The binder covers a surface of a DUF234 domain-containing protein from Bacteroidales that centers on an exposed strand bearing a tryptophan. Helices and loops flank this strand with a mixture of aliphatic and charged side chains, several of them lysines.

The target sequence is: MGLSFELVCLSHHKQIKIALRIAGVGTSVSTWRSKTDSENGIPGFQIDLIIERADRIIHLCEMKFSTDLYGITDSYESKLRERTGLLCLATKNKKALVITFVTTYGMVNGKHKSIVHSEVKMDDLFNS

The starting design, a 72-residue minibinder, is: QREYQAYILIPADEVDPGSEEALRGVLPRGVLASIEILEAREVRDASEVPPEIDAPVVPGWVLFAVRYRLRR

Computed backbone of the complex, before any changes:
């Protein structure tokens, strides 16, 4: 438990791109963290990994450690949809923003999984 | 115009050392189309980051403190 899952995922960002089958696509990668500015009414964001593709797709990646299959809660789905909407406005709707999850063992099937465009599992990071 | 603060990790092999212009080359183009970067500097001391920003220390990545405003 001393090594964070986020650290493992970021250290293997090239393997994430391979698992998404975009190794042959030009990309740039970064993270984003900003705090909420309640005095000015500006919400903060945390995006665990951003992969911008040359073909006008941006992966907004979420990294979730779970000892079993990961399930998206109602409140988290709402937060993800709100954040994606704000980012669409910020990019002036010129890019396709897709939600991508990187999880330990995969995700629970259910209605909330419908917001997930792409999924990568921890095993994918080590099996190249 | 309002100014904002973000903290951005970038893989070190995607950044030319010592150049703020290099940061513009590695940030996602969708982000750059939406913001005007006013200042970008490498964070060398963890105490410079507000505690509510949960930025990990990742070997081989560089953390930038970026001051920006939104483009019209």

Structures and binding changes alike are computed rather than measured, reflecting how a model judges each variant's interface.

In the starting complex, Y7 and L9 in the binder's first strand form backbone hydrogen bonds with target R33 and T31. Binder A6, I8, V31 and Y68 gather around target W32, while binder D13 and E52 form salt bridges with target K14 and K35. Each trial modifies the baseline, meaning the best design so far, and is compared with it.

Relative to the starting baseline, A6T+L9I+Y68R makes the predicted interaction weaker. In the binder's first strand, T6 still meets target W32 and adds target S34, while I9 keeps the contacts with target T31. R68 in the third strand also stays against W32, although a charged side chain may suit that ring less well than tyrosine does. Binder W61 loses its hydrogen bond to the backbone of target L10. No single change can be blamed.

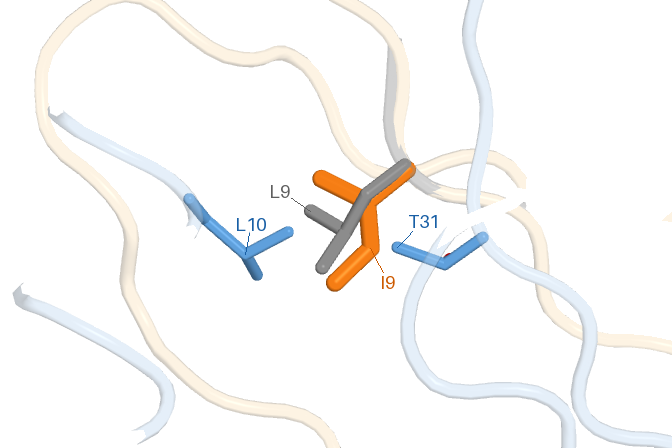
L9I beside target L10 and T31, with the old side chain in gray, the new one in orange and target residues in blue. Here and below, any dashes link polar atoms that lie close in one sampled model; only those that persist from model to model count as bonds in the text.

In the second trial, G30E is predicted to leave binding about unchanged. The glycine, in the binder's second helix, only grazes target T91 and K95, whereas glutamate rests against both and forms a salt bridge with K95. It also approaches the like charge of target E52, to which binder R29 loses a backbone hydrogen bond. These effects may cancel, and glycine stays.

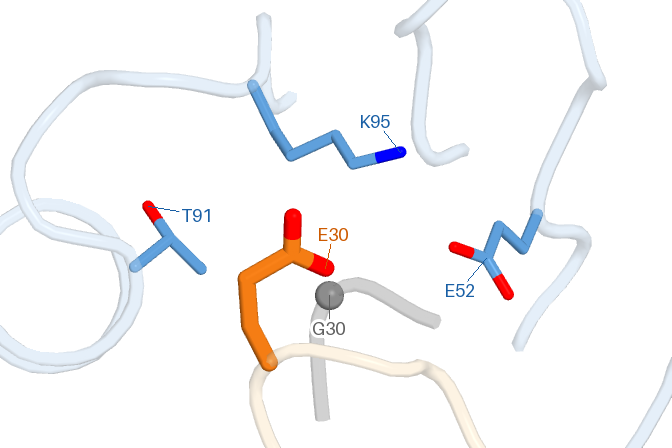
G30E with target E52, T91 and K95.

With L27F, modelled binding persists at about the baseline level. The leucine in this binder loop has no stable target contact, and phenylalanine only brushes target E52. The larger ring seems to add little interface and is not adopted.

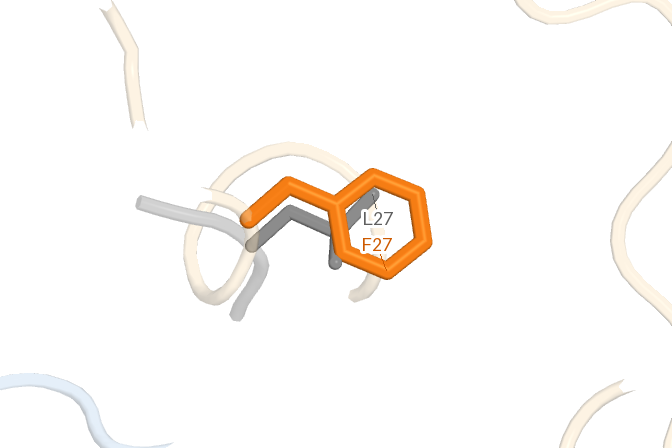
L27F, with no target residue close enough to be drawn.

The Y4R+L27Y variant gains predicted affinity and becomes the baseline. In the binder's first strand, R4 lies against target I42 as tyrosine did, and position 27 still lacks a steady partner. Binder I35 replaces V31 against target W32, and binder W61 loses its hydrogen bond to target L10. These contacts do not explain the gain or show which change produces it.

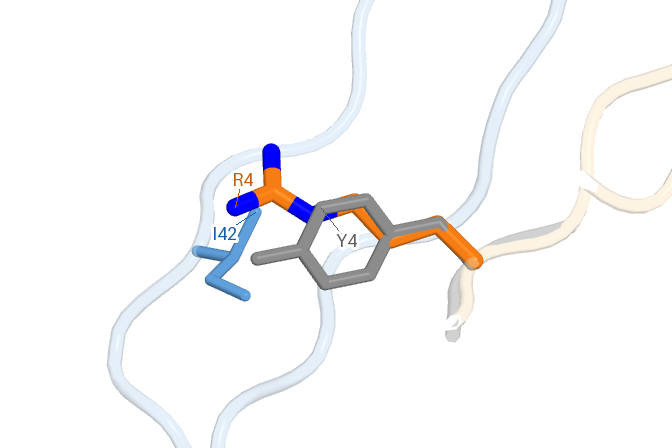
Y4R beside target I42.

Against this baseline, Y7G+G30P+D54N makes the computed interaction weaker. Binder G7 preserves the backbone pairing with target R33, though glycine's flexibility may destabilize the strand. P30 touches target E52 but lacks the backbone hydrogen bond that G30 makes to it in this baseline, consistent with proline having no amide hydrogen. In a binder loop, N54 gives up a backbone hydrogen bond to target R33, and binder E52 loses its salt bridge to target K35. Any of these could contribute.

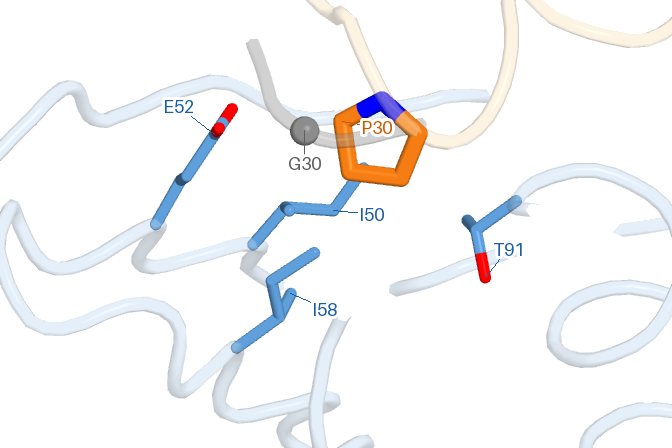
G30P among target I50, E52, I58 and T91.

In the sixth trial, V26A is predicted to have little effect on binding. Neither side chain at this position in the binder's first helix engages the target consistently, and the baseline stands.

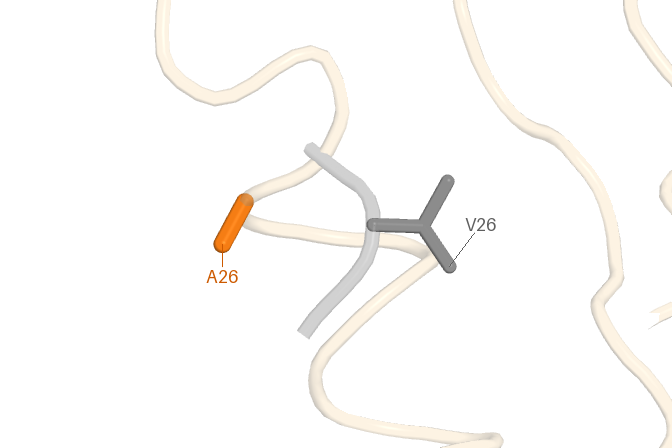
V26A, with the old binder laid onto the new pose and no target residue near enough to be drawn.

With Q5E+L9H+V26A, predicted binding improves, and all three changes carry forward. Binder H9 retains leucine's backbone bonds and packing with target T31 and adds a side-chain hydrogen bond to it. Binder E5, in the same strand, only skims target S34, as A26 does target S28. Binder W61 regains its hydrogen bond to target L10 and reaches target S30. Matching histidine to the threonine hydroxyl is a plausible source of the gain, since V26A alone is neutral, but the trial does not isolate it.

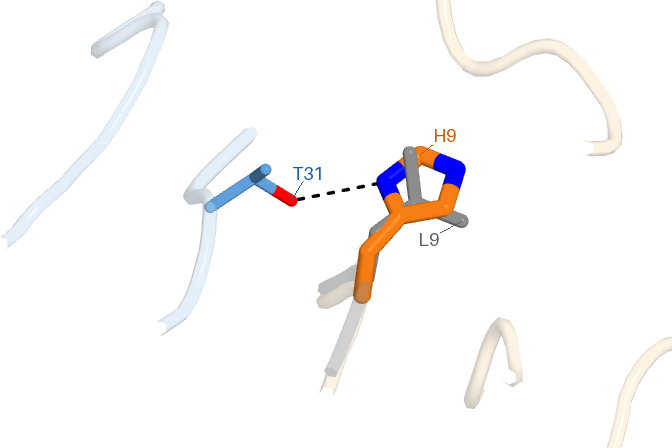
L9H beside target T31.

The H9L+S34Q variant loses predicted affinity and is set aside. Restoring leucine removes the side-chain hydrogen bond to target T31 while leaving the strands paired. In the binder's second helix, S34 sits against target T91 and bonds to its backbone, and the longer glutamine does neither. Each change thus removes a polar contact, and either could account for the loss.

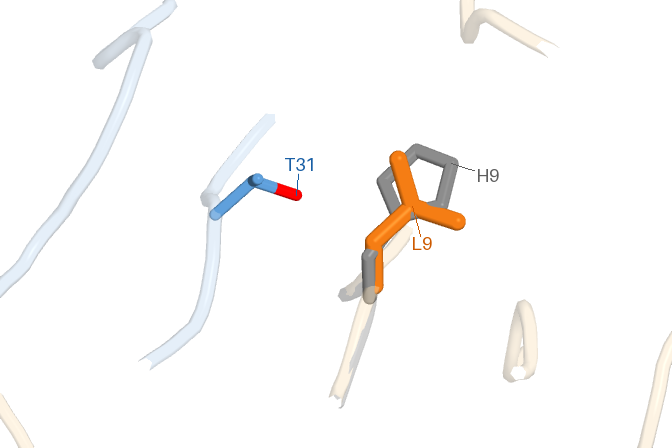
H9L beside target T31.

Relative to the baseline, I53Y+R72W makes the modelled interaction neither stronger nor weaker. In the binder's loops, Y53 covers target R33, S34 and K35 just as isoleucine does, and W72 settles on target A90, where arginine only grazed target K92. Binder S34 trades its hydrogen bond to target T91 for a backbone bond to A90. The added aromatic bulk brings no evident advantage and is not kept.

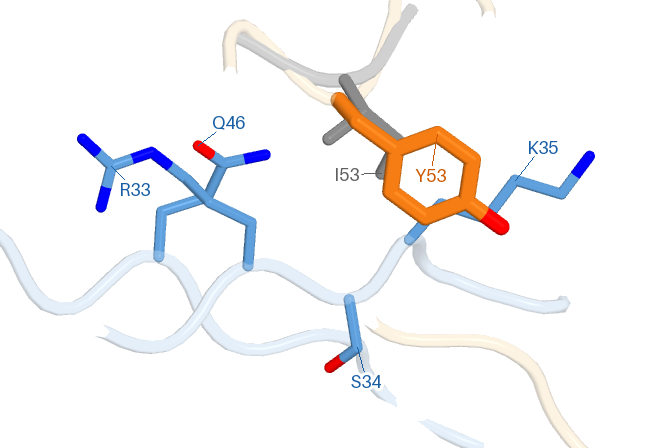
I53Y with target R33, S34, K35 and Q46.

In the tenth trial, R71Q is predicted to leave binding essentially as it is. This arginine near the binder's C terminus makes only marginal contact with target K92, and glutamine has no steady partner. The position appears peripheral, and arginine remains.

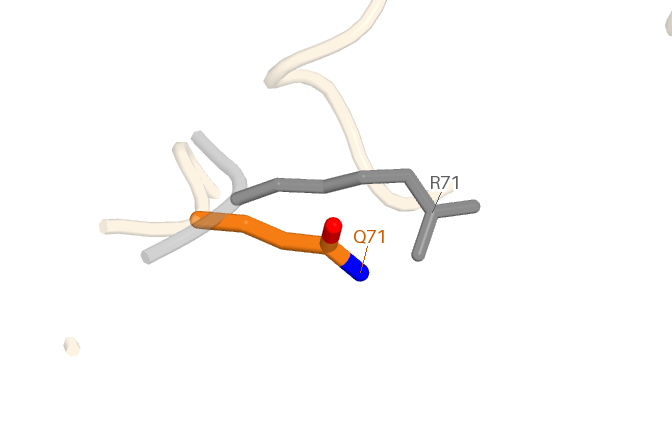
R71Q, with no target residue close enough to be drawn.

With Y7W+Y27H+P28N, computed binding holds roughly level, so the baseline is retained. Binder W7 keeps the backbone pairing with target R33 and adds packing against target K35. In the baseline, binder Y27 now touches target S30 and W32, and P28 touches target S30 and E52; both polar replacements lose these contacts. The strand's gain may offset the loop's losses, or both may matter little.

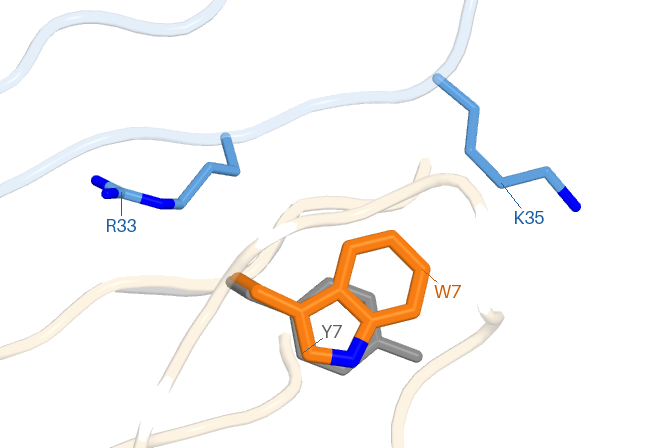
Y7W with target R33 and K35.

The P28S+S34G variant approximately keeps its predicted affinity and is not carried forward. Binder S28 lacks proline's contacts with target S30 and E52, and G34 gives up the hydrogen bond to target T91. Binder G30 also loses its bond to target E52. This tolerance suggests that those contacts are dispensable. It also points toward H9L in the eighth trial, although glutamine at binder position 34 could carry its own cost.

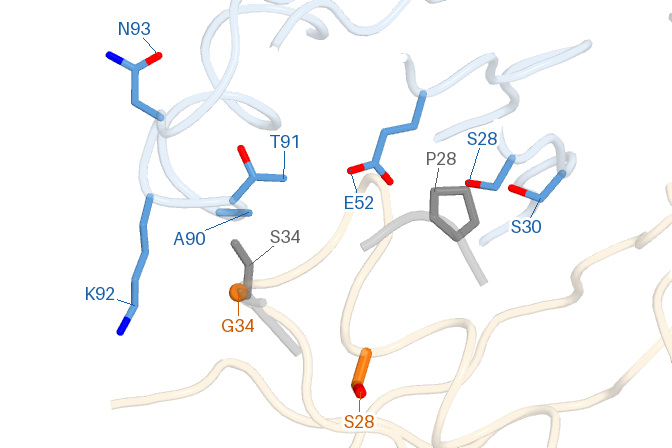
S34G and P28S with target S28, S30, E52, A90, T91, K92 and N93.

Compared with the baseline, Y27L makes the predicted interaction stronger and is adopted. Tyrosine lies against target S30 and W32, whereas the restored leucine scarcely reaches S30. Neighboring binder P28 gains contact with target V29, while binder I53 and W61 lose contact with target R33 and S30, respectively. Leucine may let the loop settle more favorably, but the contacts offer no clear explanation. The result hints that Y4R was the useful change in the fourth trial, although the surrounding sequence now differs.

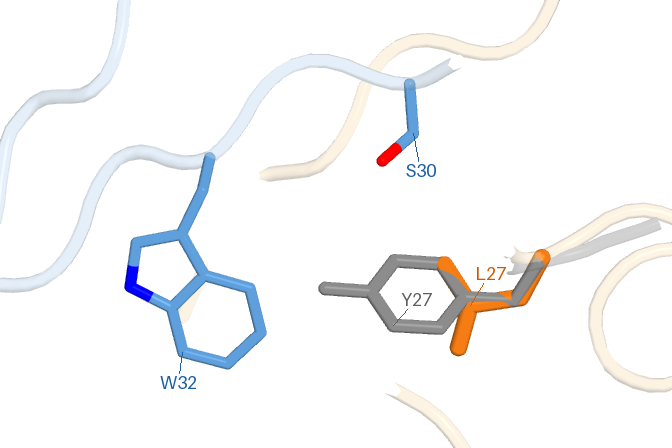
Y27L with target S30 and W32.

In the fourteenth trial, H9R+P28A+I53V is predicted to weaken binding. Binder R9 preserves histidine's hydrogen bonds with target T31 and adds a salt bridge to target E6, but it also brings positive charge close to target R33. A28 loses proline's contacts with target S28, V29, S30 and E52, while V53 still touches target K35. Because earlier variants tolerate losing the proline, repulsion at position 9 is a reasonable suspect, though an unproven one.

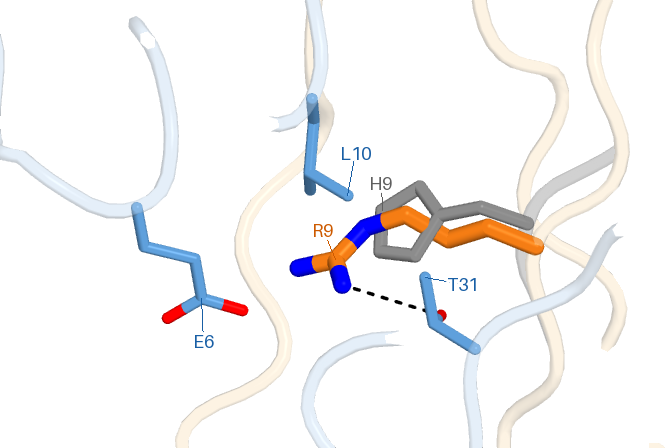
H9R with target E6, L10 and T31.

With I8M+E14D, modelled binding deteriorates. Binder M8 meets target W32 as isoleucine does, and neither acid at loop position 14 holds a target contact. Nearby, however, binder D13 loses its salt bridge to target K14, and binder I10 leaves target S30. Methionine may support the strand less well than a β-branched residue, or aspartate may reshape the loop.

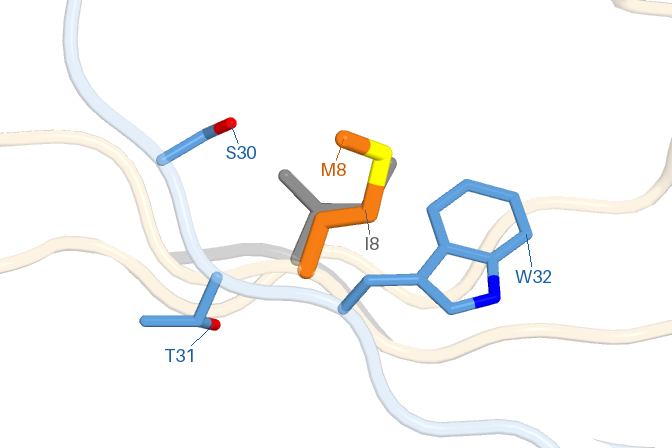
I8M with target S30, T31 and W32.

The I35L variant loses predicted affinity, so isoleucine stays. Both isomers reach target W32 from the binder's second strand, but with leucine, binder I10 separates from target S30 and binder P28 from target S28 and V29. Since size and hydrophobicity are conserved, this single change suggests that side-chain shape beside W32 influences how the surrounding interface fits.

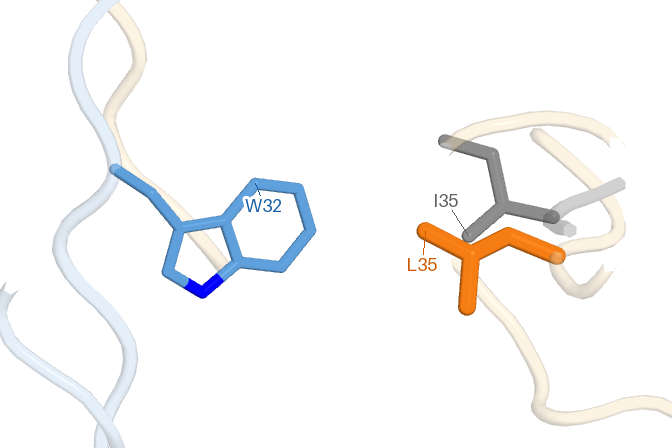
I35L beside target W32.

Relative to the baseline, I53M+V58I makes the computed interaction stronger, and both loop changes are kept. Binder I53 reaches only target K35 in that baseline, whereas the longer, flexible methionine lies along target R33, S34 and K35. Binder I58 keeps valine's contact with target L7 but not L10. Farther away, binder L27 meets target W32, and binder A26 and G30 gain backbone hydrogen bonds to target S28 and K92. The gain could stem from either change. The I10 and P28 contacts lost with I35L disappear here too, so their loss is not necessarily harmful.

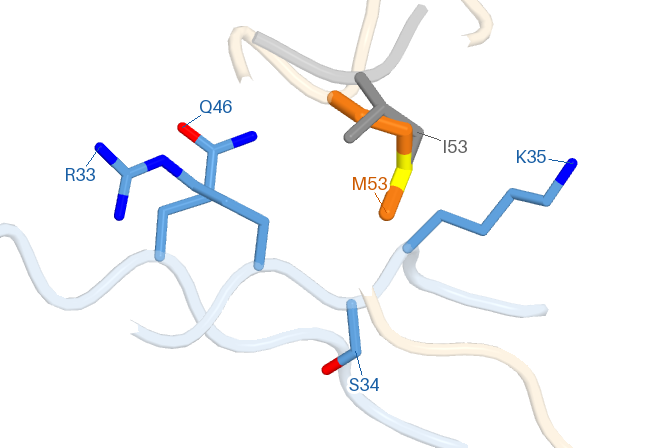
I53M with target R33, S34, K35 and Q46.

In the eighteenth trial, H9Y+L27V is predicted to weaken binding greatly. Binder Y9 stays paired with target T31 but lacks histidine's side-chain hydrogen bond, and the shorter V27 no longer reaches target W32. Backbone hydrogen bonds also vanish between binder A26 and target S28, and from binder G30 and A33 to target K92. Disturbing the strand and the helical region together may explain the size of the drop.

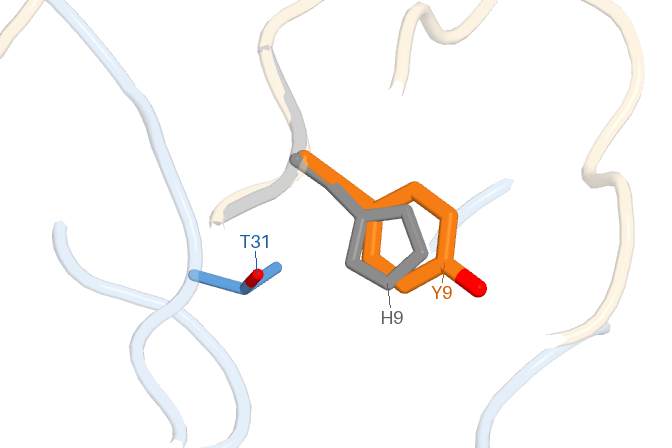
H9Y beside target T31.

With R4Y+H9R+M53V, predicted binding deteriorates sharply. Binder Y4 maintains contact with target I42, and R9 again pairs with target E6 while approaching the like charge of target R33. V53 touches R33 but loses methionine's reach to target S34 and K35. Binder A26, R29 and G30 lose backbone hydrogen bonds to target S28, E52 and K92. All three changes replace residues from earlier gains, and their shares of the loss cannot be separated.

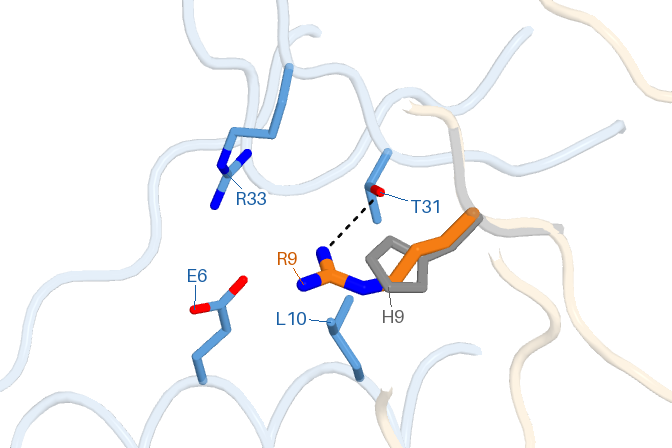
H9R with target E6, L10, T31 and R33.

The best design overall comes from the seventeenth trial and carries Y4R+Q5E+L9H+V26A+I53M+V58I, with position 27 back to leucine. It is predicted to bind far better than the start, and its interface is modelled with confidence.

Its sequence is: QREREAYIHIPADEVDPGSEEALRGALPRGVLASIEILEAREVRDASEVPPEMDAPVIPGWVLFAVRYRLRR

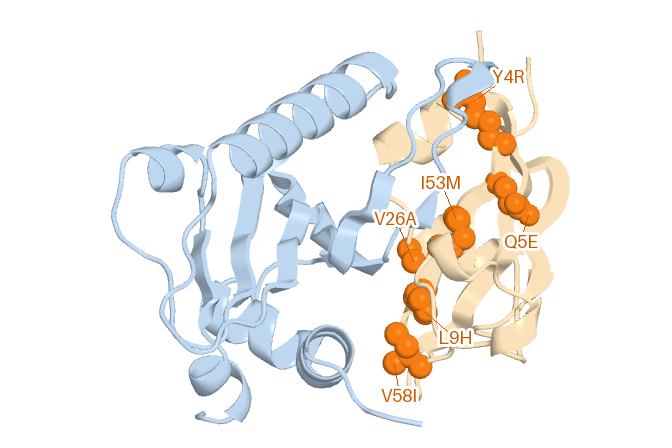
The final complex, with the target in pale blue, the binder in pale orange and side chains that differ from the start as orange spheres.

For this target, the predictions favor a binder strand that pairs with target R33 and T31 through positions 7 and 9. Histidine is the preferred residue at position 9, plausibly because it hydrogen-bonds to T31 without placing a full positive charge near R33. Target W32 is best surrounded by nonpolar and aromatic side chains, here binder A6, I8, L27, V31 and Y68. In this region, single changes favor isoleucine over leucine at binder position 35 and leucine over tyrosine at 27.

Around that center, the favored design places R4 on target I42, a long, flexible M53 along target R33 to K35, I58 on target L7, and W61 against target L10 and H13. Binder D13, R29 and E52 complement the charges of target K14, E52 and K35. Extra bulk or charge at the margins brings no predicted benefit. The predictions argue against aliphatic residues, tyrosine or arginine at binder position 9, valine at 27 or 53, and changes that disrupt the salt bridges to target K14 and K35, although each of these is seen only in combination with other changes.